Mutating a minibinder against a phage virion morphogenesis protein

The target was the phage virion morphogenesis (putative tail completion) protein.

Target sequence: MITVELEDADVERILARLSASLSDMSEVMNEIGEQLEFETVKRFEDGVAPDGTSWAPKSPTTIAAYERRGQTVDVRPLFGPNVDGQPLRSSFFRDYGPDFVELGTNKIYSAVMQFGAAKGAFGTDARGGSIPWGNIPARPFLGISDQDRLNIAAIVEEWLEDIVED

Starting binder sequence: MRERRWRGHLQVSIVLGADGRFVARLTLTVELEDEGRLRVPPFSVLRPHDEIPEIKAEVQRVFAEADDPDELLARLREVFDRWRRR

Here is the predicted structure of the unmutated complex.
Amino acid sequence: MITVELEDADVERILARLSASLSDMSEVMNEIGEQLEFETVKRFEDGVAPDGTSWAPKSPTTIAAYERRGQTVDVRPLFGPNVDGQPLRSSFFRDYGPDFVELGTNKIYSAVMQFGAAKGAFGTDARGGSIPWGNIPARPFLGISDQDRLNIAAIVEEWLEDIVED
Amino acid sequence: MRERRWRGHLQVSIVLGADGRFVARLTLTVELEDEGRLRVPPFSVLRPHDEIPEIKAEVQRVFAEADDPDELLARLREVFDRWRRR
């Protein structure tokens, strides 16, 4: 029985071992990227940051606005109408090469979701009110979770086994 | 009424290297509306995720303070060059 302890999932060490055996890790990086994207989408459904903490819920003001319009309320943060018709959770891009993998999004509001925004960070409206009127909490979606570390370790171990058998 | 002379888009991604390094990429795309569809190469930097908010704040300040496109681009280059060298 193989037990994965939390402190044993050292991605840096595991990748360094495989990198010493391969000069072009493009296929490995592609596999890692697929798993990173999958887990990132899954975290959106769970409302959880990569470090395991729960996202702040939608504000009561937002919920009340949907209810006044008679719309179905989705209480999950970051779920709701999109200006361009494509939700944030489906707008990820991946890129990879012989020594890297990248996961990001092209949505311009994503930086506010990832890092939050202080009250007044975007100036004032025509009436002198702050934009935003209050602090927007960070709801991180990009990062390397514990599950991501386990997935990467599993991918690398599989590749290392294949190299030895060849 | 002043017309908008430029537009900026900030994107964030995560990058995992084959050496196991995990960093964030901040990419800035600038459009200069006064000069039509003149393409400006994007600015980019790779830094630890917890440093990105400070870089973003510096970029936003340049956008707020610059008086013309040449000043804007020169100051943005200084910001990204400085962070890239760390």

All structures and outcomes described here were computed, and none was measured experimentally.

1. The mutation L10→P, in the binder's first strand, ranked higher than the starting design and became the baseline. Leucine had only grazed target I108. Proline lay against target Y109, A111 and F122, and its backbone hydrogen-bonded to those of S110 and A111. The binder also shifted: its G8 paired with the backbone of target F122 and its R7 reached target D125 and I131, while its Q11 left target N106. The gain may therefore have come from the new seating of the strand as much as from the ring itself.

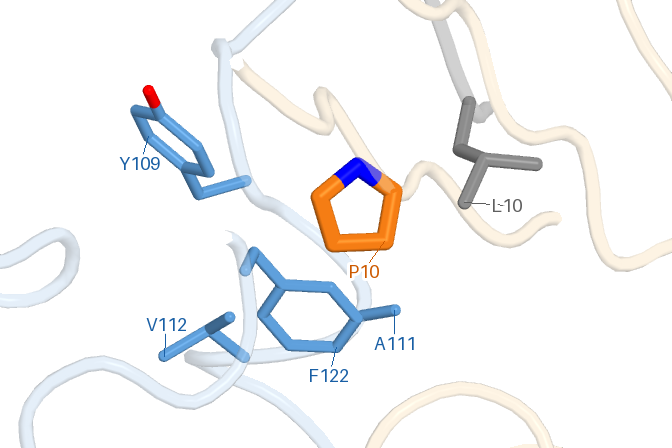
Binder L10→P with target Y109, A111, V112 and F122, showing the old side chain in gray, the new one in orange and the target's residues in blue. Only one of the repeated predictions is pictured each time, with dashes for its possible hydrogen bonds; the text counts only contacts that most of the models share.

2. W6→F, in the loop before the first strand, left the ranking about where it was and was not kept. Both residues made a backbone hydrogen bond with target T124. Such a bond needs no particular side chain, which probably explained why the smaller ring was tolerated.

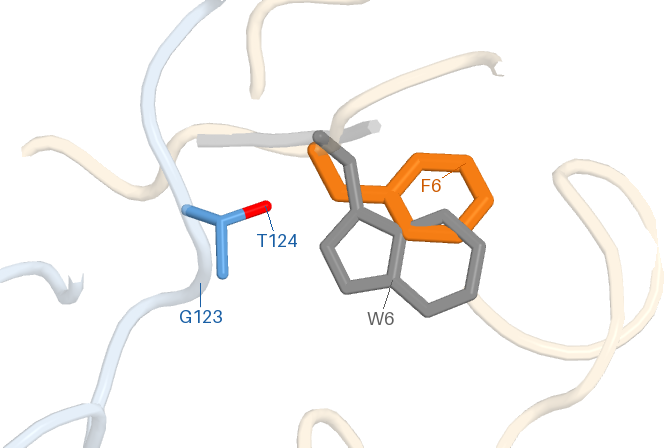
Binder W6→F beside target G123 and T124.

3. With R7→K in the first strand and I52→E in the first helix, the candidate ranked far lower, and the baseline stood. Lysine preserved arginine's charge and its contacts with target D125 and I131. Glutamate still met target F115, but set a carboxylate against an aromatic ring where isoleucine had offered hydrocarbon. Binder H49 also lost target Q114 and F115, although binder L26 and K56 made new contacts with F115. Partial burial of a charge seemed the likelier cause, but neither mutation was tested alone.

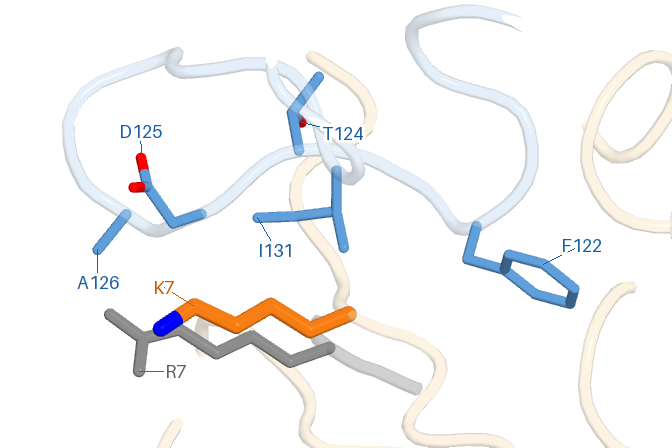
Binder R7→K among target F122, T124, D125, A126 and I131.

4. R25→E, in the second strand, ranked lower than the baseline and was dropped. Arginine had formed a salt bridge with target E102, whereas glutamate put a negative charge close to that same carboxylate. Exchanging attraction for repulsion was the natural explanation, and new contacts from binder Q11 to target N106 and binder V12 to target L142 did not make up for it.

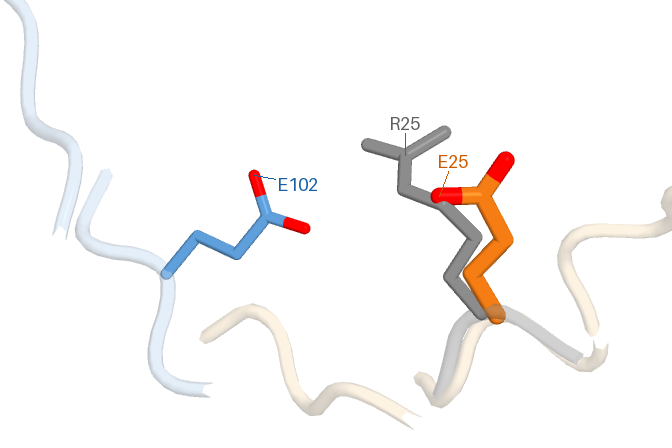
Binder R25→E next to target E102.

5. The first-strand mutations V15→L and L16→F together ranked level with the baseline, which was retained. Binder residue 15 stayed against target E102 but lost F100. Phenylalanine at binder position 16 kept the backbone hydrogen bond to target V101 and extended to the nonpolar helix residues I32 and I152. The gain and loss may have cancelled, or both may have mattered little.

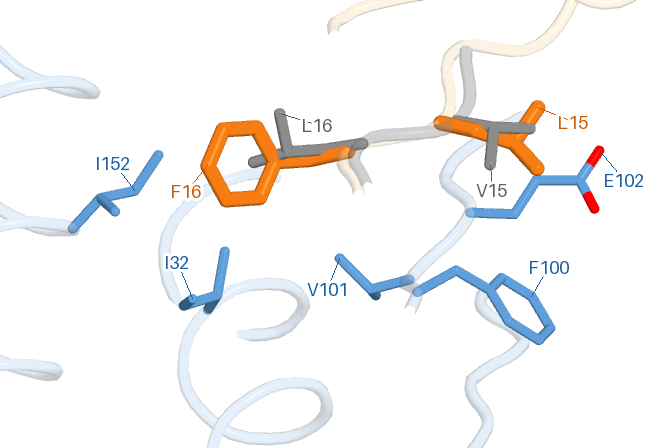
Binder V15→L and L16→F with target I32, F100, V101, E102 and I152.

6. E33→S, in a binder loop, made no appreciable difference to the ranking and was set aside. Glutamate had only brushed target D125 and A126, and serine had no lasting contact with the target. Binder P10 picked up target V112, but position 33 itself appeared too peripheral to contribute much.

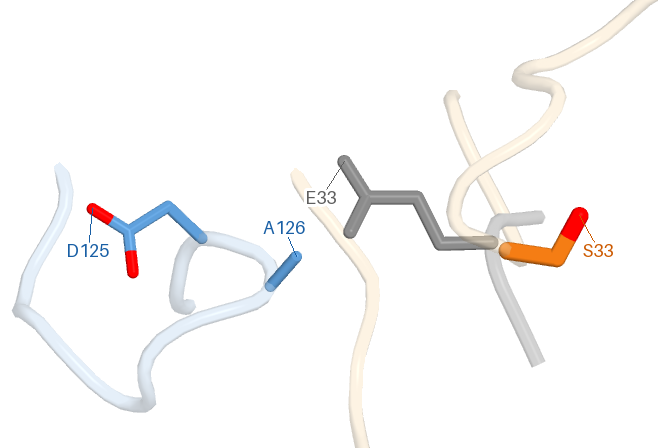
Binder E33→S near target D125 and A126.

7. Combining S13→Y and L16→V in the first strand gave a candidate that ranked far lower and was discarded. Serine had hydrogen-bonded to target E102. Tyrosine gave up that bond, spread across target F93 and E102 through T105, and hydrogen-bonded to N106 instead. Valine preserved the backbone bond to target V101, while binder V12 lost its packing against target S110. A bulky ring may have disturbed the close fit between the paired strands despite touching more of the target, though a cost from valine could not be excluded.

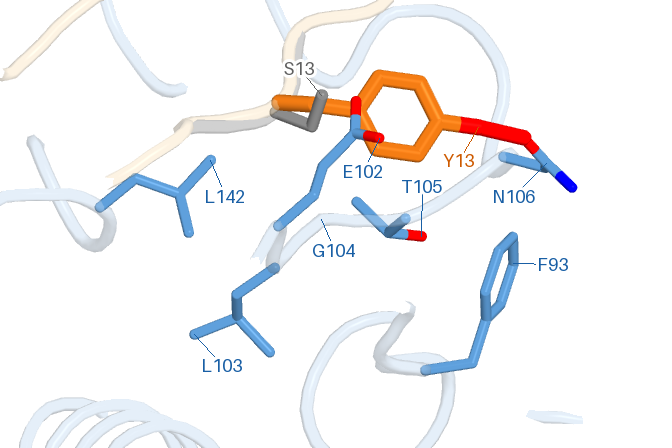
Binder S13→Y with target F93, E102 through N106, and L142.

8. G17→E, at the end of the first strand, ranked about the same, so glycine stayed. It had made only glancing contact with target D99 and F100, and glutamate added equally faint contact with target L15 and M29. The site seemed to have room for a side chain but no firm partner for this one.

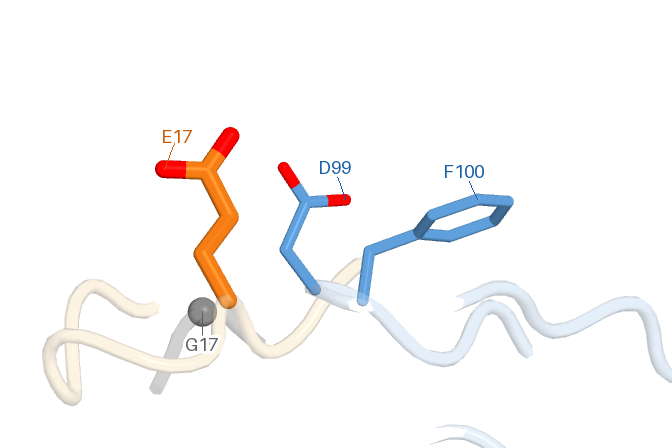
Binder G17→E beside target D99 and F100.

9. P10→F in the first strand and Q60→E in the first helix left the rank essentially unchanged, and neither was adopted. Phenylalanine rested on target A111 but lacked proline's packing with Y109 and F122 and its backbone bonds. Binder R7 and G8 lost the contacts gained in the first candidate, and glutamate only skimmed target A121, where glutamine had packed. Binder V12 did gain target L142, but the contacts did not explain why so much loss cost so little.

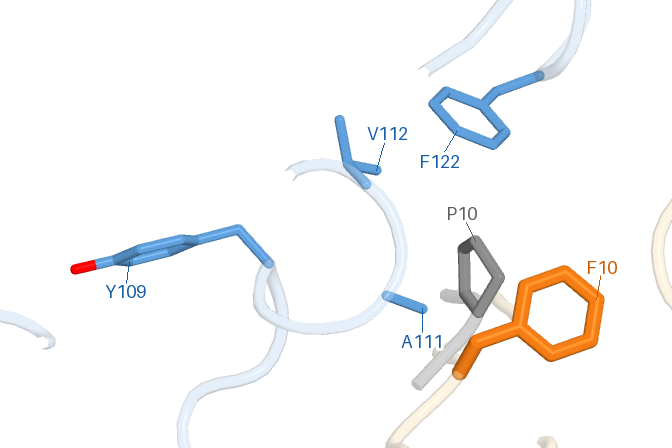
Binder P10→F with target Y109, A111, V112 and F122.

10. R7→Y and P10→F, both in the first strand, ranked alongside the baseline without replacing it. Tyrosine had no persistent target contact, whereas arginine had lain against target D125 and I131. Phenylalanine again packed only against target A111. The arginine's contacts thus looked dispensable, which pointed further toward I52→E as the liability in the third candidate. Nor did proline seem uniquely suited to binder position 10, since phenylalanine had been tolerated in both pairings.

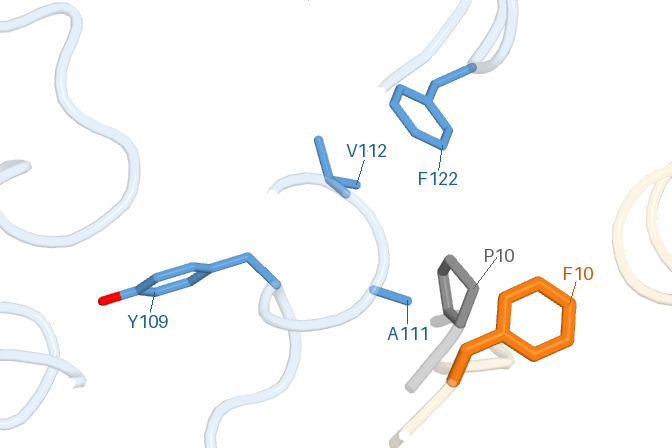
Binder P10→F amid target Y109, A111, V112 and F122.

11. The candidate carrying V12→H in the first strand and P53→F in the first helix ranked lower and was not pursued. Valine had nestled among target S110, A111, Q114 and F115, with its backbone hydrogen-bonded to S110. Histidine reached target L142 but lost S110 altogether. Binder residue 53 still met target F115, yet binder H49 lost target Q114 and F115, and binder K56 lost target F122. Either larger side chain could have crowded this patch and displaced the helix.

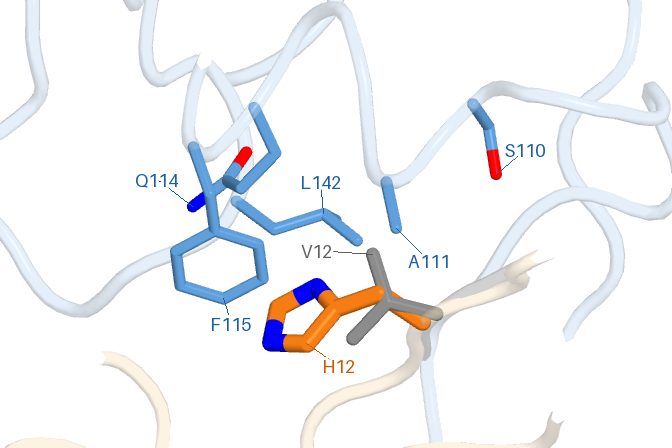
Binder V12→H among target S110, A111, Q114, F115 and L142.

12. R25→D, in the second strand, lowered the rank, and arginine was retained. The salt bridge to target E102 again gave way to neighboring negative charges, and a new contact between binder V12 and target L142 did not compensate. Because acids of different length had both ranked lower as single mutations, charge was a more convincing cause than reach.

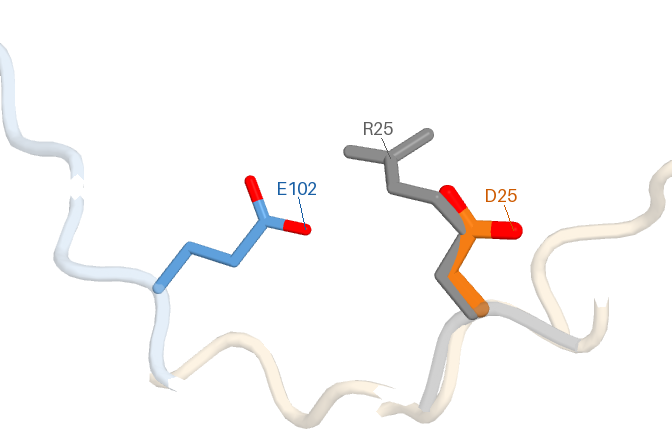
Binder R25→D next to target E102.

13. G8→W and V15→N, toward opposite ends of the first strand, ranked lower together and were abandoned. Tryptophan leaned on target F122 but lost glycine's backbone hydrogen bond to it, and binder R7 and K56 also lost packing in that region. Asparagine stayed against target F100 and traded valine's packing on target E102 for a hydrogen bond. Bulk at binder position 8 may have prevented a close backbone approach, although the cost of removing water from asparagine's amide could also have contributed.

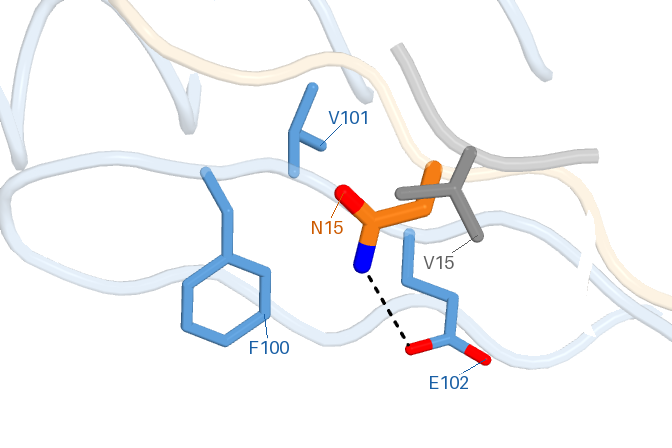
Binder V15→N with target F100, V101 and E102.

14. With H9→W and V15→L in the first strand, the ranking hardly moved and the baseline remained. Histidine had lightly touched target I108 and Y109, while tryptophan settled against target I108 and I131. Leucine, like valine, contacted target F100 and E102. As in the fifth candidate, extra nonpolar contact from a larger ring brought no evident advantage.

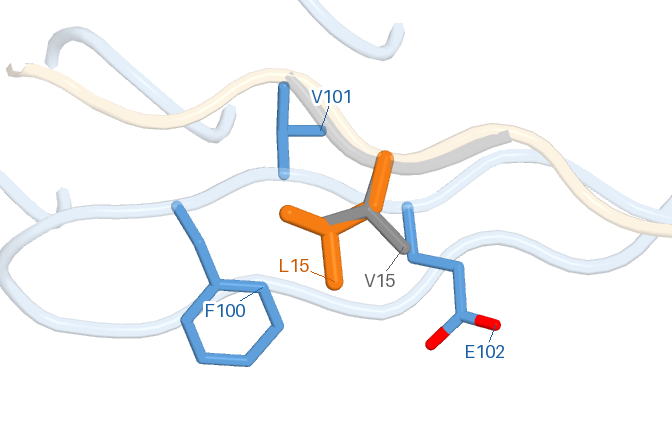
Binder V15→L with target F100, V101 and E102.

15. The first-strand pair H9→Y and S13→W ranked lower and was not carried forward. Tyrosine lay against target I108. Tryptophan covered target F93 and E102 through T105 but lacked serine's hydrogen bond to E102. Binder V12 lost its packing with target S110, and binder K56 and V59 lost target F122. The resemblance to the seventh candidate suggested that binder position 13 suited a small polar residue better than an aromatic one, although both candidates carried a second mutation.

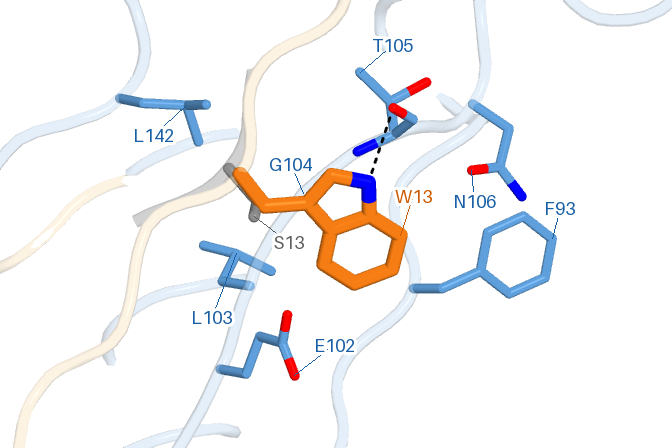
Binder S13→W with target F93, E102 through N106, and L142.

16. R5→L, in the loop near the binder's amino terminus, ranked on a par with the baseline and was left out. Arginine had hydrogen-bonded to the backbone of target A126. Leucine's side chain could not do so and merely grazed target T124 and D125. The lost bond was apparently worth little, perhaps because water could replace it.

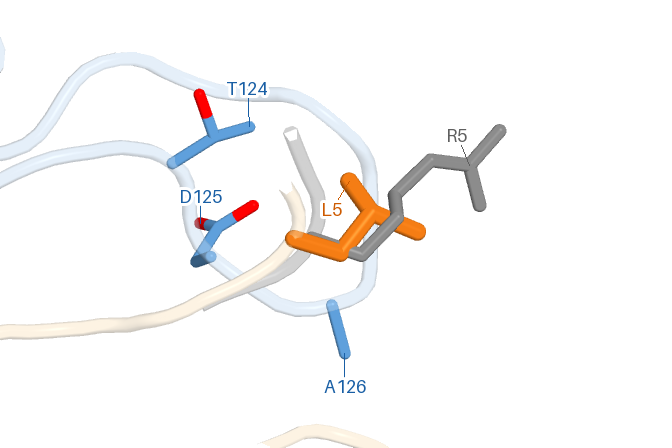
Binder R5→L near target T124, D125 and A126.

17. V59→I, in the first helix, produced no real change in rank, and valine was kept. Both branched, nonpolar side chains rested against target F122. The extra carbon found no new partner, consistent with valine already supplying what this contact needed.

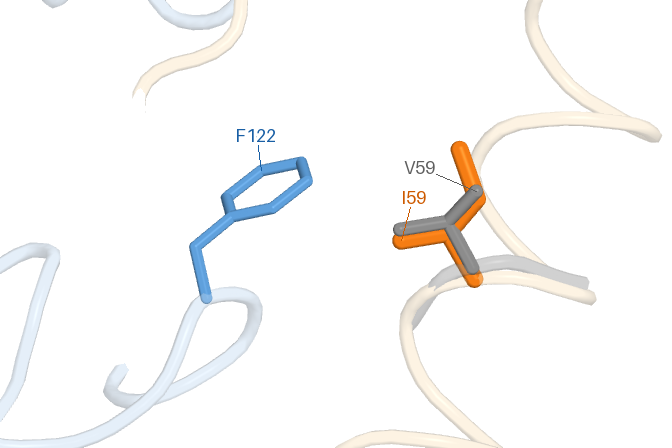
Binder V59→I beside target F122.

18. E33→P in a loop and H49→F in the first helix together ranked higher and became the new baseline. Proline gave up glutamate's faint contacts with target D125 and A126. Phenylalanine lost histidine's hydrogen bond to target Q114 but kept F115 and reached L142. Binder V12 also gained target L142 and binder I14 gained target I144, while binder F22 lost target G143. A more continuous hydrophobic cluster was a plausible cause, especially as E33→S had been neutral, but an effect of proline on the loop could not be ruled out.

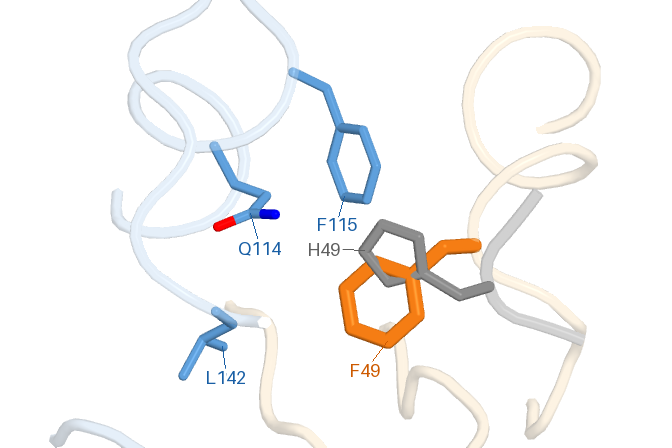
Binder H49→F with target Q114, F115 and L142.

The best design overall carried L10→P, E33→P and H49→F. It ranked far higher than the starting design, and its interface was predicted with confidence.

Final binder sequence: MRERRWRGHPQVSIVLGADGRFVARLTLTVELPDEGRLRVPPFSVLRPFDEIPEIKAEVQRVFAEADDPDELLARLREVFDRWRRR

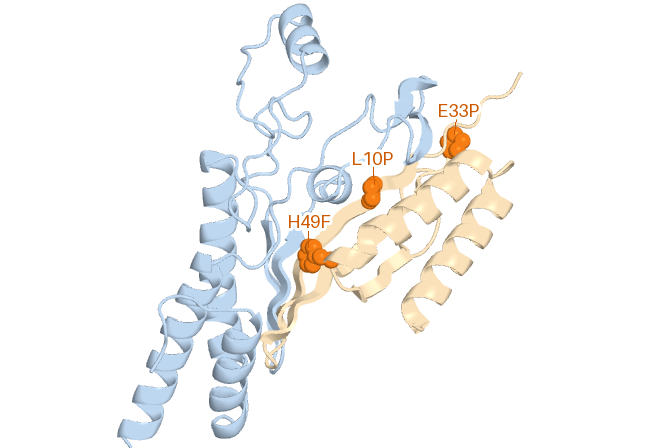
The whole final complex, with the target in pale blue, the binder in pale orange and the side chains from L10→P, E33→P and H49→F as orange spheres.

The predictions favored a binder that laid an extended strand along the target, with backbone hydrogen bonds from binder positions 6 and 8 to target T124 and F122, from 10 to target S110 and A111, and from 14, 16 and 18 to target L103, V101 and D99. Along this strand they preferred proline to leucine at 10, with phenylalanine also tolerated. Paired mutations suggested keeping glycine at 8, a compact nonpolar residue at 12, a small hydrogen-bonding residue at 13 and an aliphatic one at 15. The clearest preference was for arginine over an acid at binder position 25, opposite target E102.

The predictions also favored nonpolar helix residues around the target's aromatic rings: binder F49, I52 and P53 at target F115, with F49 extending to target L142, and binder V59 and F63 at target F122. They disfavored negative charge at binder position 25 and probably at 52, and, less certainly, bulky rings at 8, 12, 13 and 53. The substitutions tried at binder positions 5, 6 and 17 made little difference, and a larger side chain was not favored merely because it touched more of the target.